# Side-chain choices in a minibinder against phosphoribosylglycinamide formyltransferase

The target is phosphoribosylglycinamide formyltransferase from Bibersteinia trehalosi, an enzyme of purine biosynthesis.

Target sequence: MNLALFASGNGSNVQAIIQAVQNGEISAKVACIVCDQPQAYVIERAKLANIDCFVLARKGMSRTEWEQQVVAYLQPKQINLVVLAGFMRILGNTMLDAYPNQIINIHPSLLPAFGGTVDAIGEAYRAGVSQTGVTIHWVDSGVDTGEIIAQQALAIDPNWTQDQLANEIHKIEHQLYPKTIQQIVSQR

Starting binder, 66 residues: MTLEEVRRFVERFIRDVKDPRIKRLMRNHYEELVRKGMDAEDMHIYTLMFLREHGQDDAYAELERY

The site is built mostly from target loops. It has a basic group (Arg58, Arg63, Arg89), a largely nonpolar surface (Met88, Ile90, Gly115 to Val118, Val143), and further charges at Asp119, Glu123 and Arg126. The binder meets it with helix 2, helix 3 and the loop between them.

All structures and outcomes here are computed predictions, untested by experiment. Each variant is made from, and compared with, the reference, meaning the best design so far.

## 1. E41R

Probably, E41R leaves the binder holding the target far less tightly. Binder Glu41, on helix 3, forms a salt bridge with target Arg58, rests against Ser62 and Arg63, and hydrogen-bonds to the Arg63 backbone. The variant cannot be placed reliably, plausibly because its new positive charge faces target arginines.

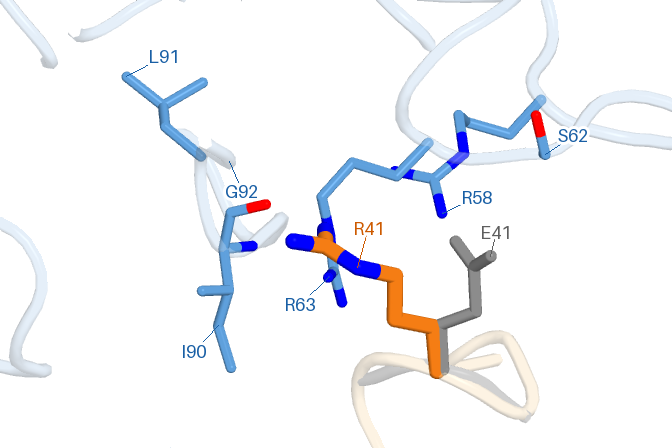
E41R laid onto the earlier design's pose, with the old side chain gray, the new one orange, and target residues including Arg58, Ser62 and Arg63 blue. Dashes in these pictures mark polar contacts in a single prediction; only those that persist from model to model count as bonds in the text.

## 2. D39Q

D39Q is predicted to destabilize the complex. Asp39, in the binder's loop, also pairs with target Arg58. Glutamine is polar but uncharged, so losing that attraction may explain why no dependable binding pose emerges.

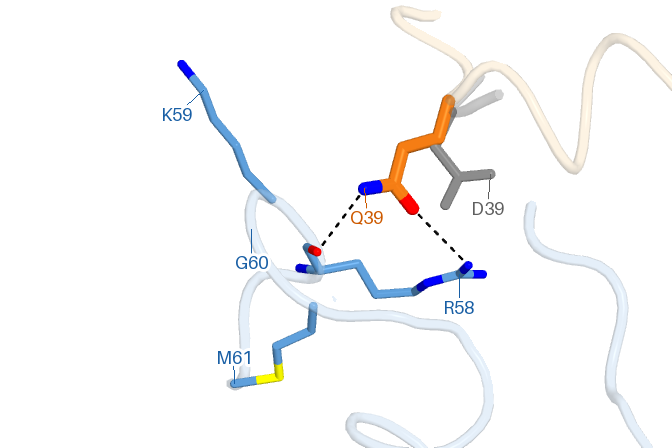
D39Q beside target Arg58, Lys59, Gly60 and Met61.

## 3. D39E/E41K

Adding D39E/E41K should make binding much weaker. Both binder partners of target Arg58 change, one lengthened and one reversed in charge, and the pose becomes uncertain. E41R makes the lysine the likelier cause, though the two effects are not separated.

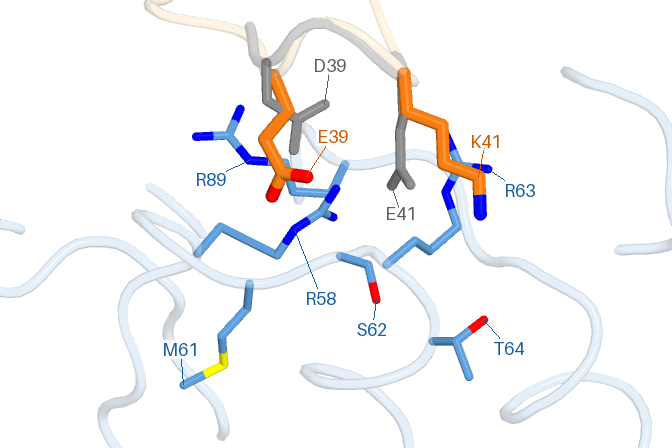
D39E/E41K laid onto the earlier design's pose, near target Arg58, Arg63 and Arg89.

## 4. I45R

With I45R, the binder is expected to end up binding worse. Binder Ile45, on helix 3, lies against target Ile90. The arginine's contacts cannot be assigned, but a long, charged side chain seems a poor partner for that hydrocarbon surface.

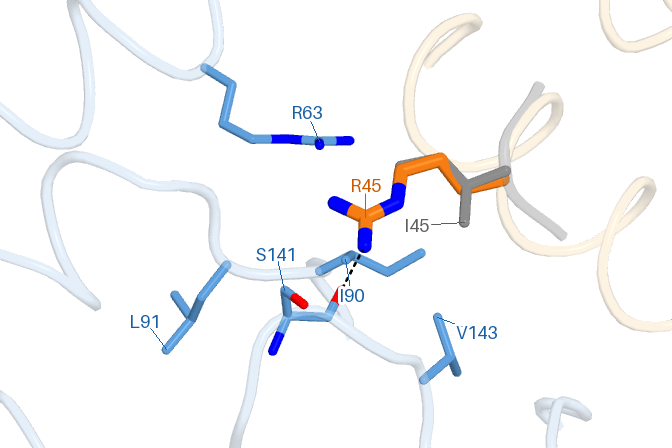
I45R near target Arg63, Ile90 and Val143.

## 5. E41Y

The predicted binding outlook for E41Y is negative. Tyrosine cannot reproduce the salt bridge to target Arg58, and no clear pose is found. The penalty is smaller than for E41R, suggesting that removing the negative charge hurts and reversing it hurts more.

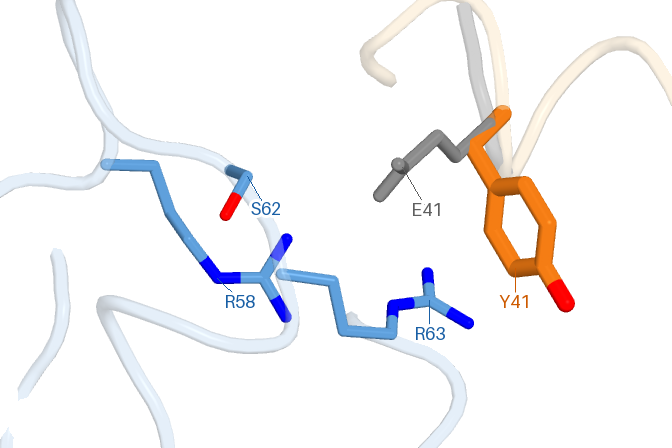
E41Y beside target Arg58, Ser62 and Arg63.

## 6. E41R/D42Y

E41R/D42Y is predicted to leave the binder far less tightly bound. Binder Asp42, on helix 3, forms a salt bridge with target Arg63, touches Arg89 and Ile90, and hydrogen-bonds to the Ile90 backbone. The variant has no trustworthy placement. Since E41R alone is already very damaging, this pair says little about D42Y.

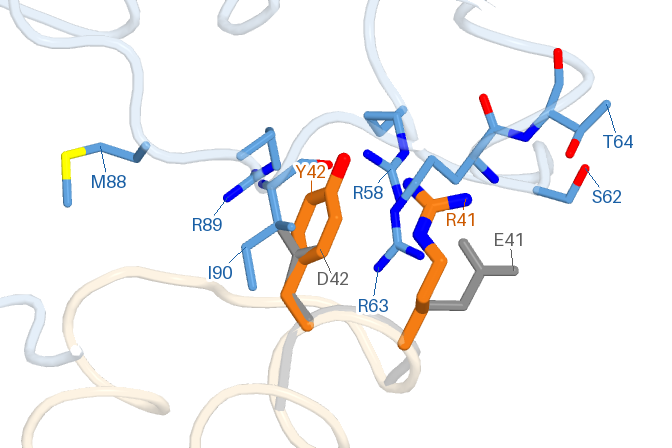
E41R/D42Y laid onto the earlier design's pose, near target Arg58, Arg63, Arg89 and Ile90.

## 7. M49V

M49V stabilizes the modelled complex and enters the reference. On binder helix 3, valine touches target Gly116 and Val143 just as methionine does, while binder Asp42 loses its hydrogen bond to target Ile90. These contacts do not explain the gain. One possibility is that a shorter, stiffer side chain gives up less freedom on binding.

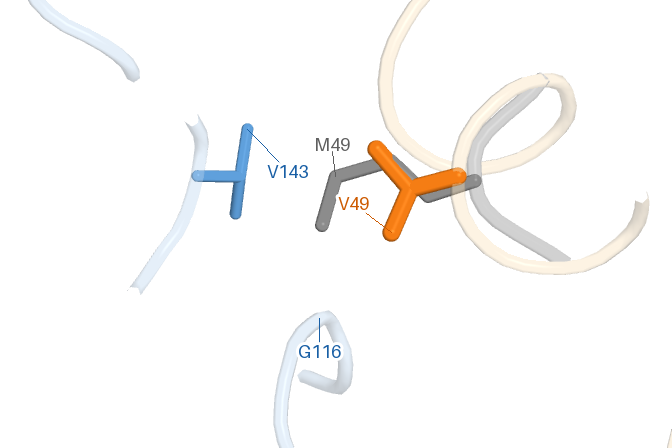
M49V beside target Gly116 and Val143.

## 8. D39L

Adding D39L should make binding weaker in the predicted complex. Leucine lies against target Arg58 and Arg89 but forfeits the salt bridge to Arg58. Among other shifts, binder Lys36 trades packing on target Val118 for a hydrogen bond to its backbone, and binder Tyr46 reaches target Val143. Apparently the added contacts do not repay the lost charge.

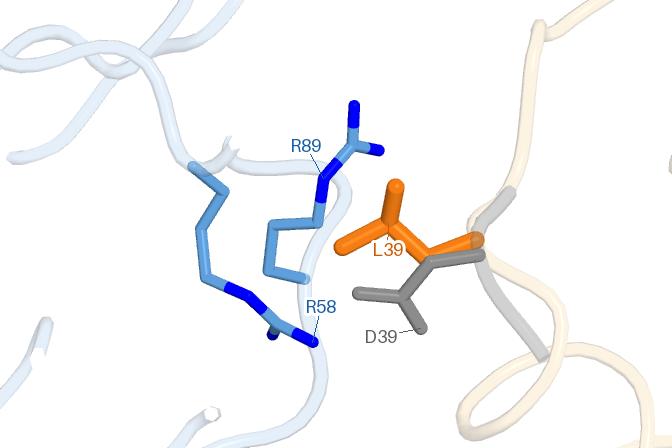
D39L beside target Arg58 and Arg89.

## 9. D39G/D42T

As for D39G/D42T, the binder is computed to bind far worse. The acids that pair with target Arg58 and Arg63 are removed together, and the bound arrangement is unresolved. Lost charge is a reasonable explanation, and glycine may also loosen the loop, but neither substitution is isolated.

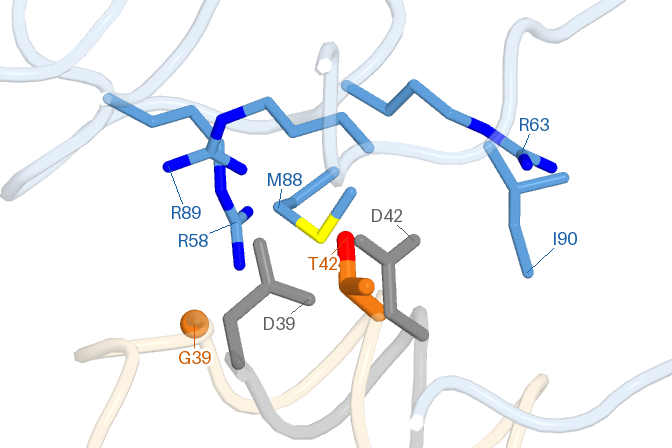
D39G/D42T near target Arg58, Arg63, Arg89 and Ile90.

## 10. M38I

The predicted outlook for M38I is positive, and it joins M49V in the reference. In the binder's loop, Met38 touches target Met88 and Val118, whereas isoleucine touches only Val118. Binder Lys36 and Asp42 gain hydrogen bonds to the backbones of target Val118 and Ile90, respectively, though Asp42 no longer rests on target Arg89.

Binder Asp39 and Glu41 both release target Arg58, and Glu41 pairs with Arg89 instead. The branched side chain may seat the loop in a way that favors the backbone hydrogen bonds.

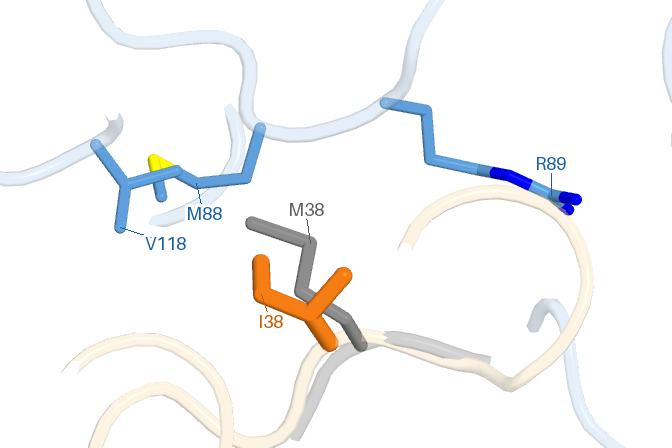
M38I near target Met88, Arg89 and Val118.

## 11. E32L/D39R

E32L/D39R is expected to leave the binder gripping much less tightly. Binder Glu32, on helix 2, touches target Val118 and the like-charged Asp119, while binder Asp39 pairs with target Arg89 in the current reference. No convincing pose results. Placing an arginine near target arginines is the more obvious liability, although the leucine may contribute.

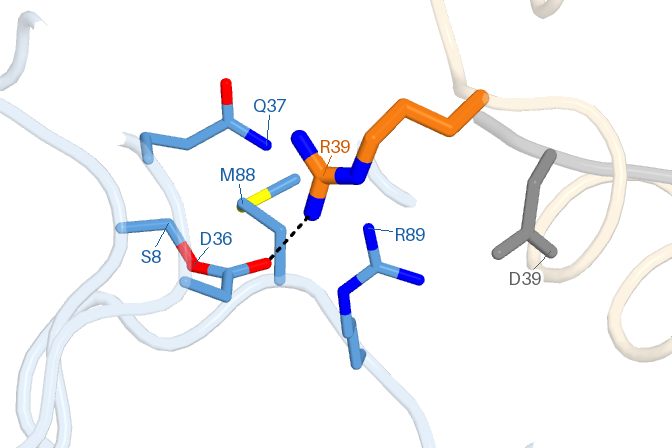
D39R near target Gln37, Met88 and Arg89.

## 12. L33F

The computed outcome of L33F is a less stable complex. Leucine and phenylalanine both contact target Val118 from binder helix 2. Binder Asp39 regains target Arg58 and binder Tyr46 reaches target Val143, while binder Glu41 loses its bridge to target Arg89. This exchange offers no clear explanation, but the larger ring may fit less comfortably.

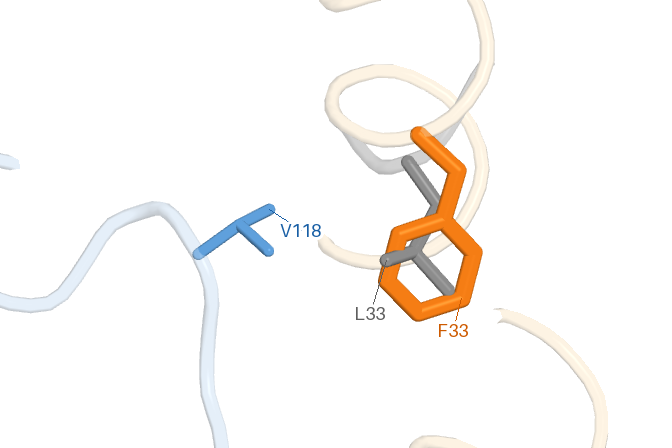
L33F beside target Val118.

## 13. D42Y

Adding D42Y is predicted to make binding much weaker. It removes the binder aspartate that engages both target Arg63 and the Ile90 backbone, and the variant cannot be positioned with confidence. Tested alone, the bulky neutral ring appears unable to replace a compact carboxylate.

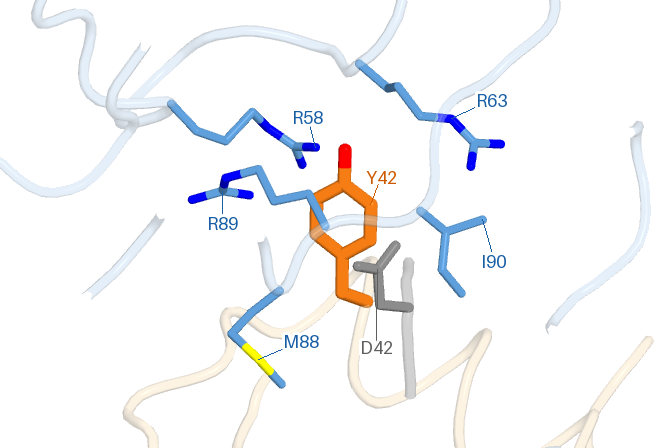
D42Y near target Arg63, Arg89 and Ile90.

## 14. Y46N

With Y46N, the modelled binder ends up binding far worse. Tyr46, on binder helix 3, spreads across target Ile90, Gly116, Thr117 and Val118. The variant's pose is uncertain, but asparagine is presumably too small and polar to cover that surface.

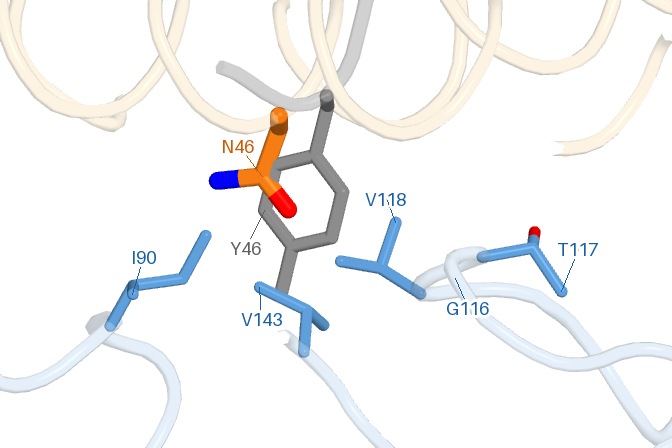
Y46N near target Ile90, Gly116, Thr117, Val118 and Val143.

## 15. E32D/E53K

The predicted outlook for E32D/E53K is positive, and both substitutions are carried forward. Compared with glutamate, binder Asp32 gives up target Val118 and gains a salt bridge with Arg126, though it still touches Asp119 and now also lies near the like-charged Glu123. On binder helix 3, Glu53 only grazes target Gly115, whereas Lys53 hydrogen-bonds to its backbone.

Elsewhere, binder Arg35 pairs with target Asp119, and binder Asp39 and Glu41 return to target Arg58. The bridge from Glu41 to target Arg89 is lost, as is the hydrogen bond from binder Lys36 to target Val118. Better charge pairing may underlie the gain, but neither substitution can be credited alone.

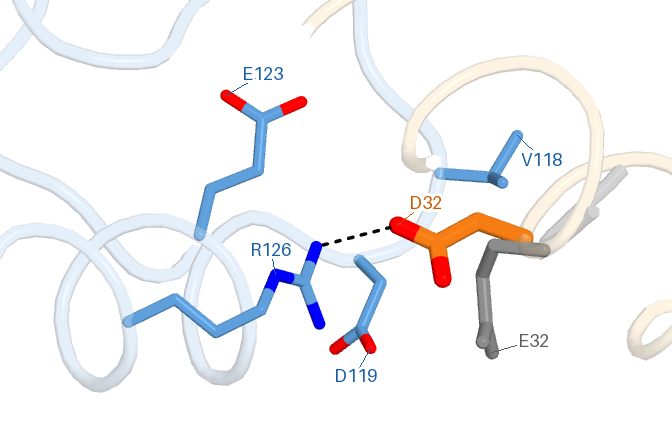
E32D near target Val118, Asp119, Glu123 and Arg126.

## 16. D42L

D42L is predicted to leave the binder far less tightly attached. Leucine branches like aspartate but can neither pair with target Arg63 nor hydrogen-bond through its side chain to Ile90, and no reliable pose is obtained. Together with D42Y, this suggests that the carboxylate itself matters.

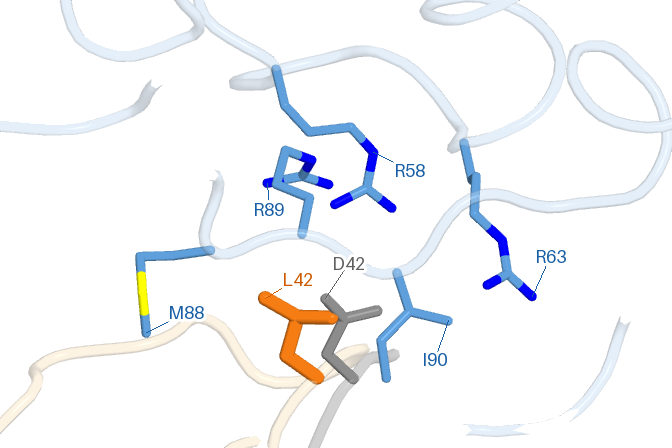
D42L near target Arg63, Arg89 and Ile90.

## What this target wants from a binder

The best design carries E32D/M38I/M49V/E53K. It is predicted to bind far better than the start, with a confidently modelled interface.

Final sequence: MTLEEVRRFVERFIRDVKDPRIKRLMRNHYEDLVRKGIDAEDMHIYTLVFLRKHGQDDAYAELERY

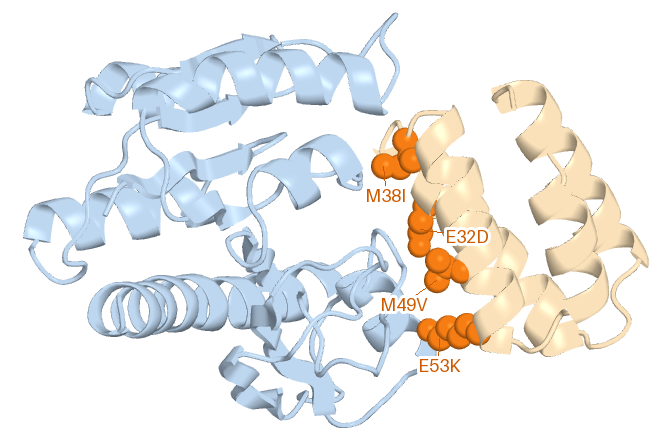
The whole final complex, with the target pale blue, the binder pale orange, and side chains that differ from the start as orange spheres.

The predictions favor acidic side chains at binder positions 39, 41 and 42, facing the target's arginines. Every variant that removes one of these charges fares worse. The losses are largest in variants that reverse a charge or replace Asp42.

On the nonpolar surface, they favor the broad ring of binder Tyr46, supported by aliphatic side chains: Leu33 and Ile38 against target Val118, Ile45 against target Ile90, and Val49 against target Gly116 and Val143. The branched residues outperform methionine at binder positions 38 and 49. Phenylalanine at 33, arginine at 45 and asparagine at 46 are best avoided.

Around this core, the predictions favor binder Asp32 and Lys53 as a pair, reaching target Arg126 and the Gly115 backbone, with binder Arg35 answering the charge of target Asp119.